Engineer: This site is mostly helical and mixes greasy side chains with acidic and basic ones, so a binder has to bury the first kind without stranding the charges. The target is elongation factor P from Paracoccaceae, possibly just one domain of it.

Target sequence: MFRDTDGIAFDNEQGDRARRLFAAVVMAVMEDAVKEEKKTGRGASDLASWARSRDGRTVLSCAGIEPNERSISGMISYVRSGGRQGMSDGREELPEAA

Starting antibody Fv: VH: QVQLVQSGAEVKKPGASVKVSCKASGYTFTDSFMHWVRQAPGQGLEWIGKIDPGDGRTHFNQKFEDRATLTVDRSTSTVYMELSSLRSEDTAVYYCAKNNFLRLGYWGQGTTVTVSS VL: DIQMTQSPSSLSASVGDRVTITCRTSGNILSLLAWYQQKPGKAPKLLIYNAKFLADAVPSRFSGSGSGTDYTLTISSLQPEDFATYYCQHLSLSYATFGGGTKVEIK

Folding the sequences together gives this model.
């Protein structure tokens, strides 16, 4: 899955791949929350509950998103807005990795 | 390590209710969703629902929404699944499964529920 | 809600064969797909998560691939212990869906 490279380059490349994978997972979760919000009105609250869980915080951290209330509030706003009028996957809203 | 131990087999009549327990150990109970999945004899896997043990929030497959209840006892690290108004088609093995980031990495041993007159 | 269609529903193969099982989804699931193995009388066992990553202690003859709406589980050289039923699964924040299963029988 991951391939070896130079020590420093290896860590950067594997870290970048892992970050992109977890970021894609965050976007998929947010897309599902948008759909659920439209169907039942519970999408944002379910997303927030997940984001505050250990699993959710771990995914956010691995994606480069600090799992704090500011980040979660932004995710809630995204879901309640219906994905900002059809913004695909929400990549523009992800914080840059530290 | 992570272990999910379920209560024993149940035999019920149509119209009754059943309550199956799932005791978790080896991780922080409130850190992961717990899912319930069933499998009728010779059939595939069917998702029933999930609960966040941290705040008690639940989601259900619409098929079960009217009849299924999920609760937790945080002091014993145990999740309960109750299914009411049982029918013969509810005969199945019922599994609890621990969420590991949008996948079910650990499963209980299963609880057989038989509904017959 | 995402519908999951597995094919084939069953297959027979010989030890050493390459086996391919497919899972097609009604909408793009962004590789949020897992594969499970279930042997008779036992709980399912996670094999693959996020479409392509092997779970702990899963033999390297198992691999997952695909994206979007089309996903594949491959067993590169079938072993006698691989007789089982295989399920794909999409798990989202609000719901989970399993494919109908593929029973693999050893000739």
């Amino acid at each position: 899955m991951f391939r070896d490279t130079d020590g420093i380059a290896f860590d950067n490349e594997q870290g970048d791949r892992a970050r992109r994978l977890f970021a894609a997972v965050v976007m998929a979760v947010m897309e599902d929350a948008v759909k659920e919000e439209k169907k039942t009105g519970r999408g944002a609250s379910d997303l927030a509950s997940w984001a505050r869980s250990r699993d959710g915080r771990t995914v956010l951290s691995c994606a480069g998103i600090e799992p704090n209330e500011r980040s979660i509030s932004g995710m809630i706003s995204y879901v309640r807005s219906g994905g900002r009028q059809g913004m695909s996957d929400g990549r523009e809203e992800l914080p840059e990795a530290a | 390590q992570v272990q999910l131990v379920q209560s024993g087999a149940e035999v019920k009549k149509p119209g009754a209710s059943v309550k199956v327990s799932c005791k978790a150990s080896g991780y922080t109970f409130t850190d992961s969703f717990m899912h319930w999945v069933r499998q009728a004899p010779g059939q595939g896997l069917e998702w029933i629902g999930k609960i966040d043990p941290g705040d008690g929030r639940t989601h259900f497959n619409q098929k079960f929404e009217d009849r299924a209840t999920l609760t937790v006892d945080r002091s014993t690290s145990t999740v309960y699944m109750e299914l009411s108004s049982l029918r013969s088609e509810d005969t199945a093995v019922y599994y609890c499964a621990k969420n590991n980031f949008l996948r079910l990495g650990y499963w209980g041993q299963g609880t057989t529920v038989t509904v017959s007159s | 809600d995402i519908q999951m269609t597995q094919s084939p529903s069953s297959l027979s193969a010989s030890v050493g064969d390459r086996v391919t099982i497919t899972c097609r989804t009604s909408g793009n699931i962004l590789s949020l797909l897992a594969w499970y193995q279930q042997k008779p009388g036992k709980a399912p066992k996670l094999l693959i998560y996020n479409a392509k990553f092997l779970a702990d202690a899963v033999p390297s003859r198992f691999s997952g691939s695909g994206s979007g709406t089309d996903y594949t589980l491959t067993i590169s050289s079938l072993q006698p212990e691989d007789f089982a039923t295989y399920y794909c699964q999409h798990l989202s924040l609000s719901y989970a869906t399993f494919g109908g299963g593929t029973k693999v029988e050893i000739k």

HC and LC mark the binder's heavy and light chains, each numbered sequentially. What is there to go on?

Analyst: All the structures and binding effects are computed, and only experiments could confirm them. The starting design is the baseline, and the model cannot place it reliably on the target.

Engineer: What does LC S92E do, in CDR-L3?

Analyst: Predicted binding is reduced. A small hydroxyl side chain becomes a longer acid, but neither version docks convincingly, so no contact explains the drop.

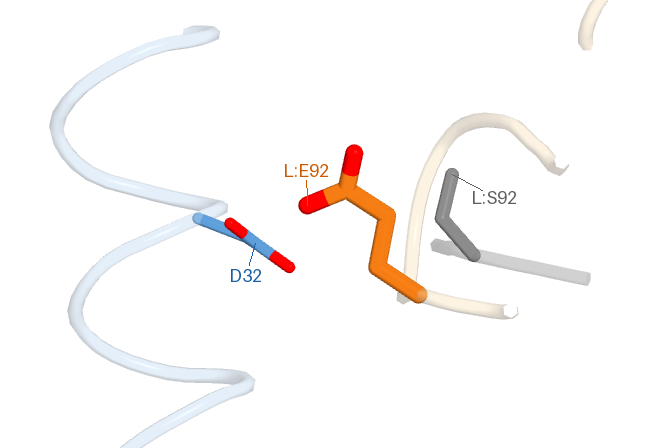
LC S92E near target D32, with the old side chain gray, the new one orange and target residues blue. The close-ups each come from a single predicted structure, whose polar contacts are dashed; only those that persist from model to model count as bonds in the text.

Engineer: How about HC D55K and R57L in CDR-H2, with LC L30I in CDR-L1 and F53Y in CDR-L2?

Analyst: The predicted effect is negative. The set reverses one charge, removes another, moves a branch point and adds a hydroxyl. The placement stays uncertain, and the four effects cannot be separated.

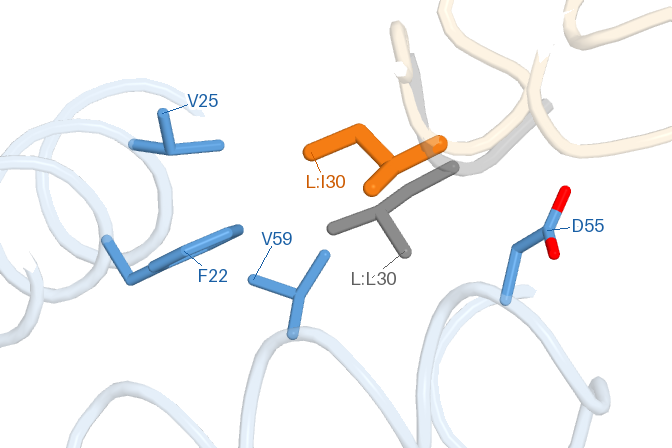
LC L30I with target F22, V25, D55 and V59, the old binder overlaid on the new pose.

Engineer: And HC D31A in CDR-H1 and F101W in CDR-H3, plus LC N50T in CDR-L2 and S92A?

Analyst: Predicted affinity is lower. Trimming two polar side chains, swapping a third and enlarging a ring yields no dependable interface, and no single mutation can be blamed.

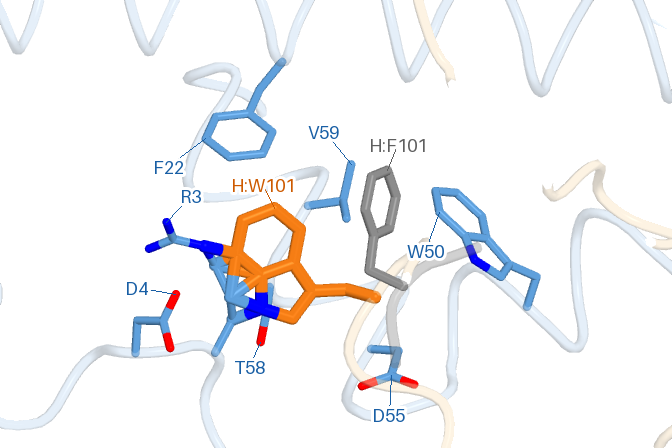
HC F101W among target R3, D4, F22, W50, D55, T58 and V59.

Engineer: What about HC R57F alone?

Analyst: It reduces predicted binding. Phenylalanine gives up arginine's charge and hydrogen bond donors, though without a trustworthy pose I cannot say whether that is the cause.

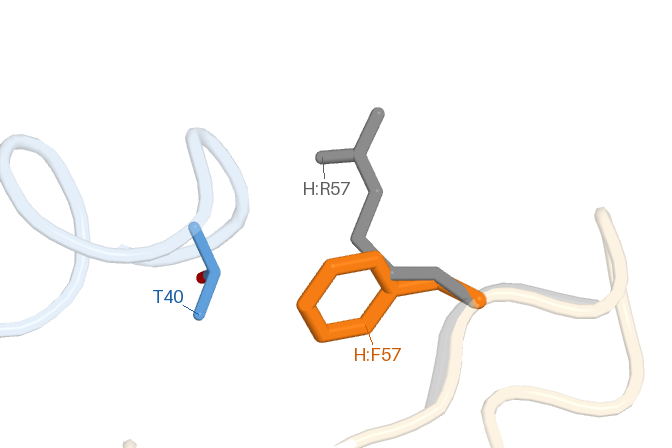
HC R57F near target T40, the old binder overlaid on the new pose.

Engineer: Does LC S94G, in CDR-L3, change anything?

Analyst: The predicted effect is negative. Glycine removes a hydroxyl and generally loosens a loop. Either could matter, but the docking remains unresolved.

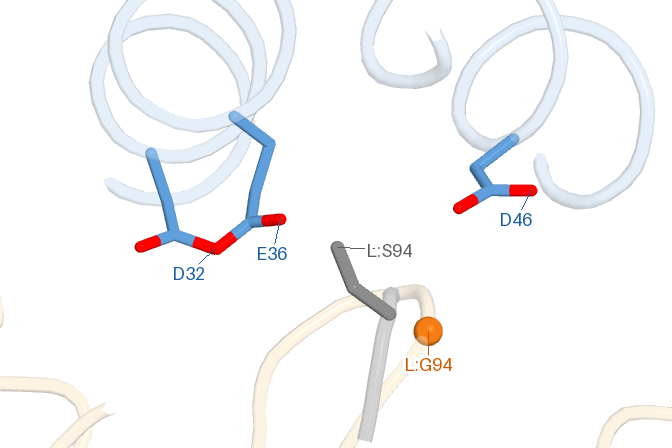
LC S94G beside target D32, E36 and D46.

Engineer: What comes of LC F53L?

Analyst: Lower predicted affinity. The position stays hydrophobic but loses its flat ring, and there are no reliable contacts to compare.

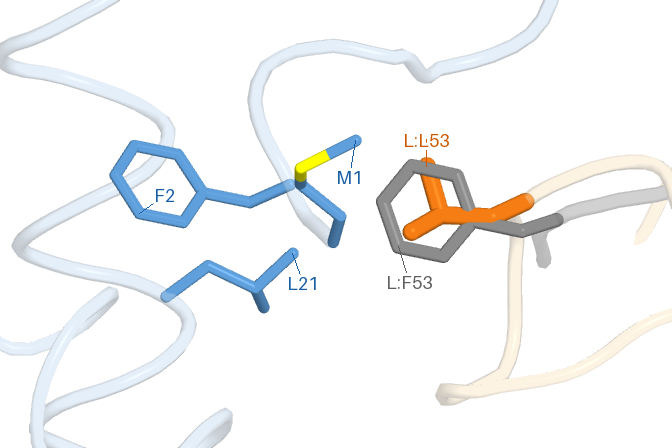
LC F53L with target M1, F2 and L21.

Engineer: Suppose LC F53T is paired with LC S92N.

Analyst: Predicted binding is reduced, again with no settled pose. Every variant touching either position has fallen below the start, although most carry other mutations too. The baseline is still the starting design.

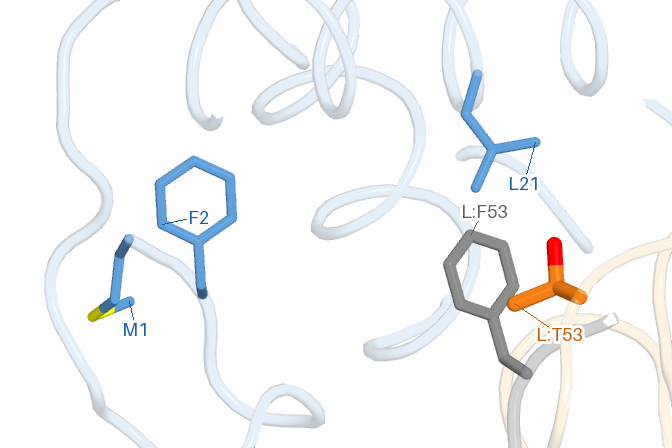
LC F53T with target M1, F2 and L21.

Engineer: What does HC L102Q do, in CDR-H3?

Analyst: Predicted binding is improved. The model now finds a credible pose, with HC Q102 resting against target V29. Glutamine can lay its methylenes on a valine while its amide stays hydrated, but that contact hardly explains why it outdoes leucine. This variant becomes the baseline.

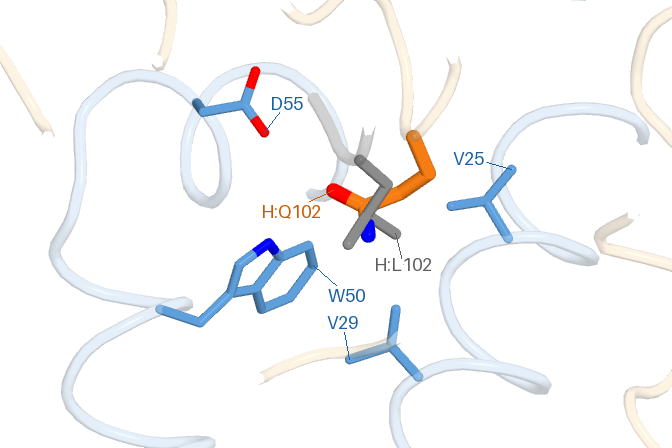
HC L102Q among target V25, V29, W50 and D55.

Engineer: On that baseline, how does HC R57L fare?

Analyst: Predicted affinity is much lower. The arginine lies against target S49, and with leucine the whole placement becomes uncertain. Since phenylalanine also lost ground here, I infer that a purely nonpolar side chain is a poor match for this position.

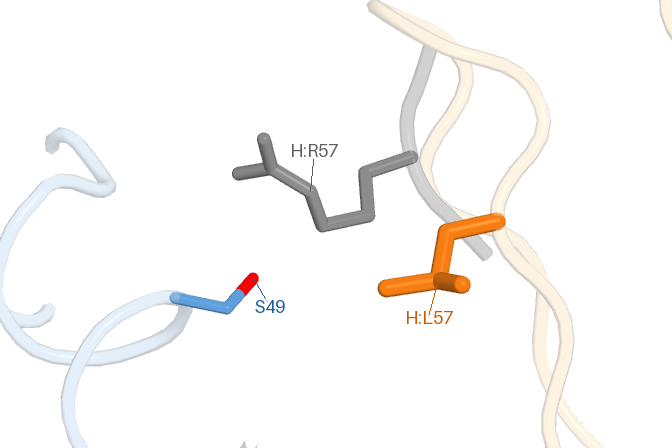
HC R57L beside target S49.

Engineer: And HC K98Y, at the base of CDR-H3?

Analyst: The predicted effect is strongly negative. The lysine has no persistent contact with the target, yet tyrosine leaves the model unable to dock the antibody reliably. The cause may be indirect, since a residue here can support the loop's shape.

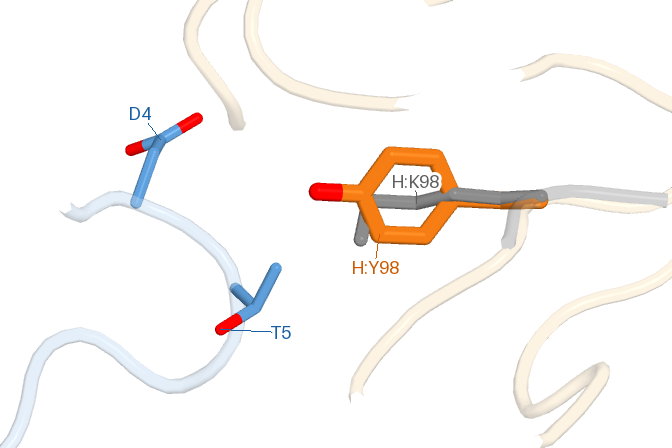
HC K98Y near target D4 and T5, the variant overlaid on the earlier design's pose.

Engineer: What happens with LC L30R?

Analyst: Predicted binding is reduced. The leucine sits against target A28 and E31, and the arginine variant has no dependable pose. A nearby glutamate does not guarantee a salt bridge, and leucine's compact hydrophobic surface may simply fit better.

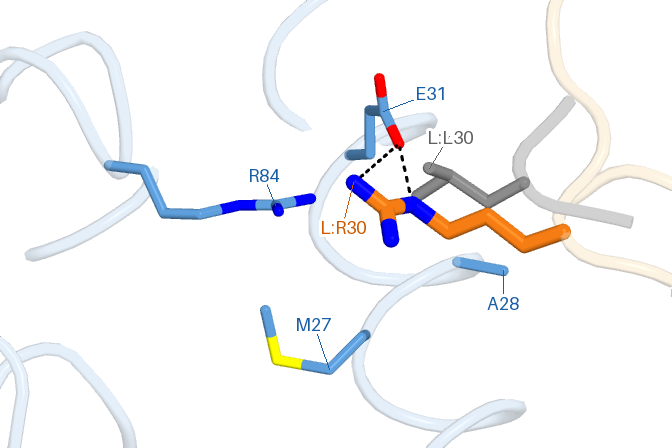
LC L30R with target M27, A28, E31 and R84.

Engineer: HC N99Q adds one methylene in CDR-H3. What is the result?

Analyst: Predicted binding is greatly improved. The asparagine hydrogen bonds to target D55, whereas the glutamine only grazes it. The antibody also repositions, and LC L93 gains both packing and a backbone hydrogen bond with target D32. The benefit probably comes from the new overall fit, which outweighs the lost bond. This is the new baseline.

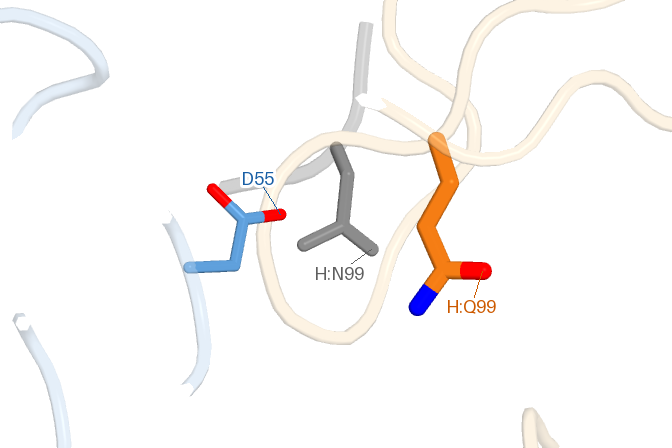
HC N99Q beside target D55.

Engineer: What about HC S32Y, in CDR-H1?

Analyst: Predicted affinity falls sharply. The serine has no lasting target contact, while the tyrosine reaches target R54 and D55. HC R103 also gains a salt bridge to target D6, but LC S94 loses its packing against target E36. The added contacts may come at the expense of the fit elsewhere, so the baseline stays.

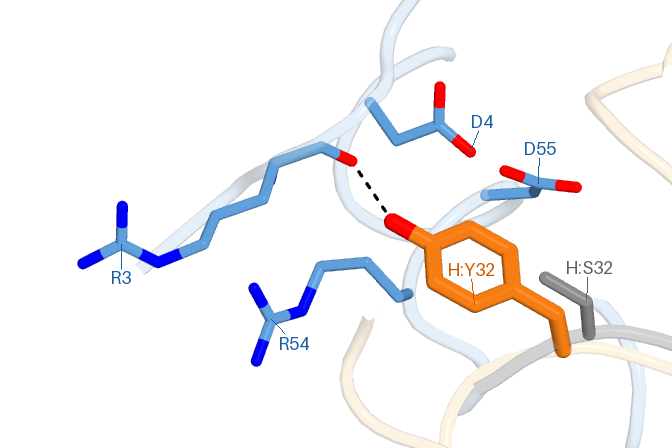
HC S32Y with target R3, D4, R54 and D55.

Engineer: Now take HC S32Y together with HC R57Y, Q102F and R103S.

Analyst: The predicted effect is positive, and all four carry forward. HC Y32 again meets target R54 and D55. HC R57 has a salt bridge to target D46 and a hydrogen bond to S45, but sits close to the like charge of R42. Tyrosine removes that repulsion, hydrogen bonds to all three, and lies along S45, D46 and S49. Its hydroxyl offers something that leucine and phenylalanine lack.

HC Q102 by now touches target V25, and phenylalanine extends that to F2 and W50, a natural setting for a ring. HC R103S gives up a salt bridge to target D4. Elsewhere, HC D31 gains a backbone hydrogen bond with target R54 and HC F33 meets S49 and W50, while LC L32, F53 and L93 lose contacts. No one mutation earns the credit, but the effect of HC S32Y seems to depend on its companions.

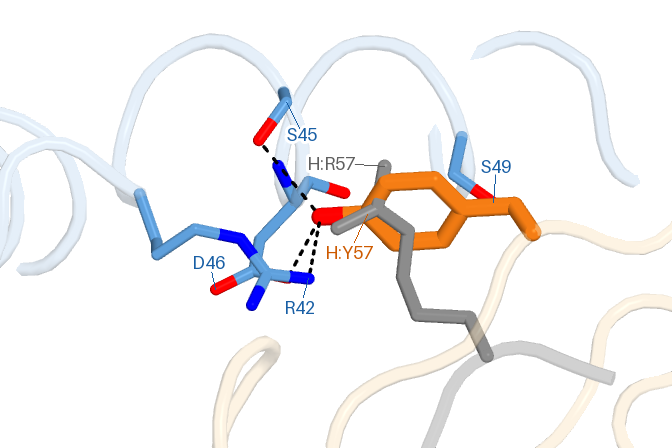
HC R57Y with target R42, S45, D46 and S49.

Engineer: What do HC F33L in CDR-H1 and HC F101L do together?

Analyst: Predicted affinity is higher, even though both positions lose contacts. HC F33 rests on target S49 and W50, while leucine just brushes S49. HC F101 touches target F2, R3, D55, T58 and V59, while leucine keeps only the packing and backbone hydrogen bond with D55.

The antibody settles differently. HC K50 gains a salt bridge to target D46, HC E65 gains one to R42, and HC H59 meets E36. HC Y57 loses its hydrogen bonds to target R42, S45 and the D46 backbone. The smaller side chains may let those charges pair up, though their separate roles are unknown. Both join the baseline.

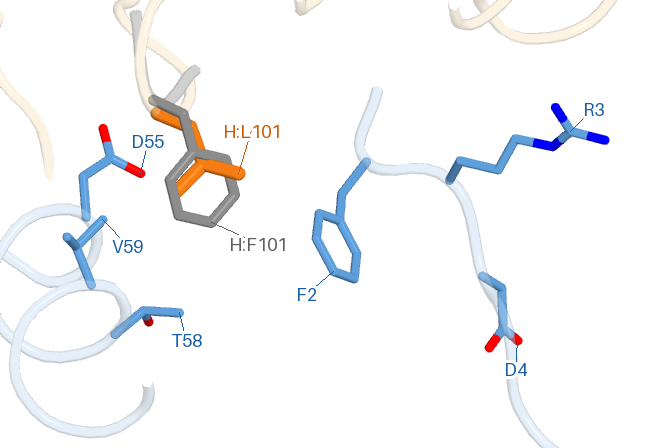
HC F101L with target F2, R3, D4, D55, T58 and V59.

Engineer: How about HC H59I in CDR-H2 and HC L101E, with LC Y49W in the framework and LC L93N in CDR-L3?

Analyst: Predicted binding is greatly reduced, and no reliable pose remains. In the baseline, HC H59 touches target E36, R42 and D46 and hydrogen bonds to D46, which isoleucine's side chain cannot do. HC L101E puts an acid where leucine meets target D55. LC L93 nestles among target V29, A33, D46, L47 and W50, a mostly hydrophobic pocket that should suit asparagine poorly. LC Y49 has no consistent contact. Those are three plausible causes, none of them isolated.

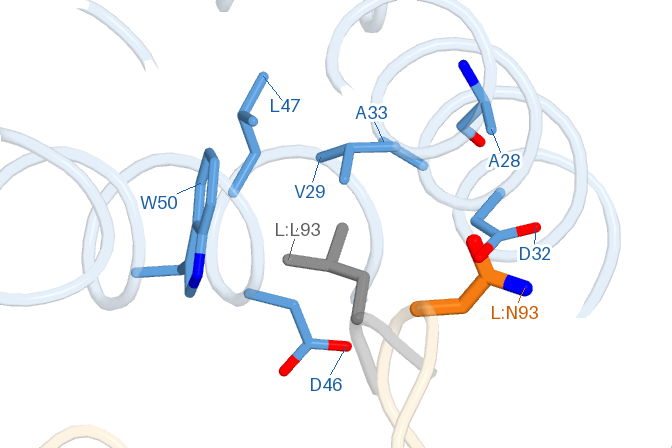
LC L93N among target A28, V29, D32, A33, D46, L47 and W50, the variant overlaid on the earlier design's pose.

Engineer: And HC Y106F, at the end of CDR-H3?

Analyst: Predicted binding is essentially unchanged. Neither ring stays in contact with the target, so the hydroxyl appears to matter little. The baseline keeps its tyrosine.

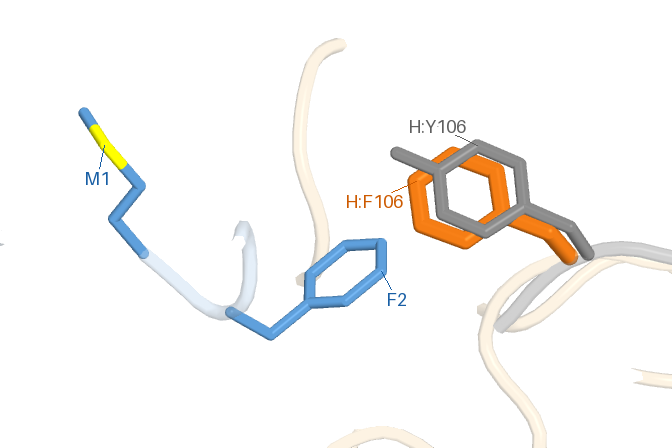
HC Y106F with target M1 and F2.

Engineer: Which design comes out best overall?

Analyst: The one carrying HC S32Y, F33L, R57Y, N99Q, F101L, L102F and R103S, with the light chain unaltered. Its predicted binding is far better than the start's, and its interface is modelled with confidence.

Final sequence: VH: QVQLVQSGAEVKKPGASVKVSCKASGYTFTDYLMHWVRQAPGQGLEWIGKIDPGDGYTHFNQKFEDRATLTVDRSTSTVYMELSSLRSEDTAVYYCAKQNLFSLGYWGQGTTVTVSS VL: DIQMTQSPSSLSASVGDRVTITCRTSGNILSLLAWYQQKPGKAPKLLIYNAKFLADAVPSRFSGSGSGTDYTLTISSLQPEDFATYYCQHLSLSYATFGGGTKVEIK

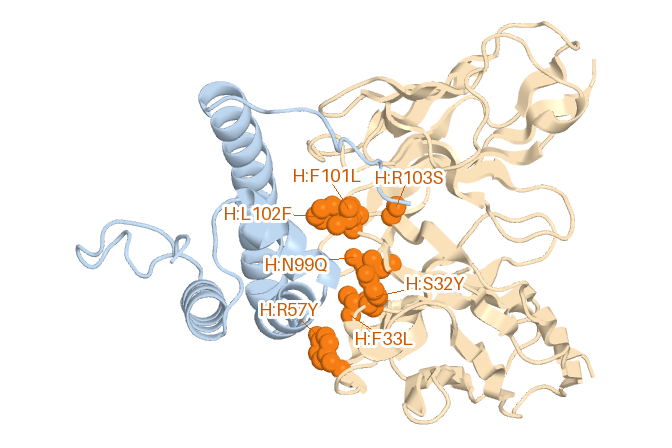
The final complex, with the target pale blue, the binder pale orange and side chains that differ from the start as orange spheres.

Engineer: So what does this target want from a binder?

Analyst: The predictions favor hydrophobic side chains at two anchors around target W50. One is a leucine at LC 93, which also covers target V29, A33 and L47. The other is an aromatic ring at HC 102, which also covers target V25 and V59.

Beside them, they favor polar partners. Target D46 takes a salt bridge from HC K50 and hydrogen bonds from HC Y57, HC H59 and LC S94. Target R42 pairs with HC E65 and the HC T58 backbone, and target S49 with HC D52. Target R54 meets the acid and backbone of HC D31 and the ring of HC Y32, while target D55 bonds to the backbone of HC L101. LC D1 pairs with target K39, though it lies near the like charge of E36.

The overall fit appears to benefit from glutamine at HC 99 and from the pair of leucines at HC 33 and 101. The predictions disfavor a purely nonpolar residue at HC 57, tyrosine at HC 98, arginine at LC 30, and tyrosine at HC 32 without its companion mutations. More tentatively, they argue against an acid facing target D55, a polar residue in the LC 93 pocket, or losing the hydrogen bond from HC 59.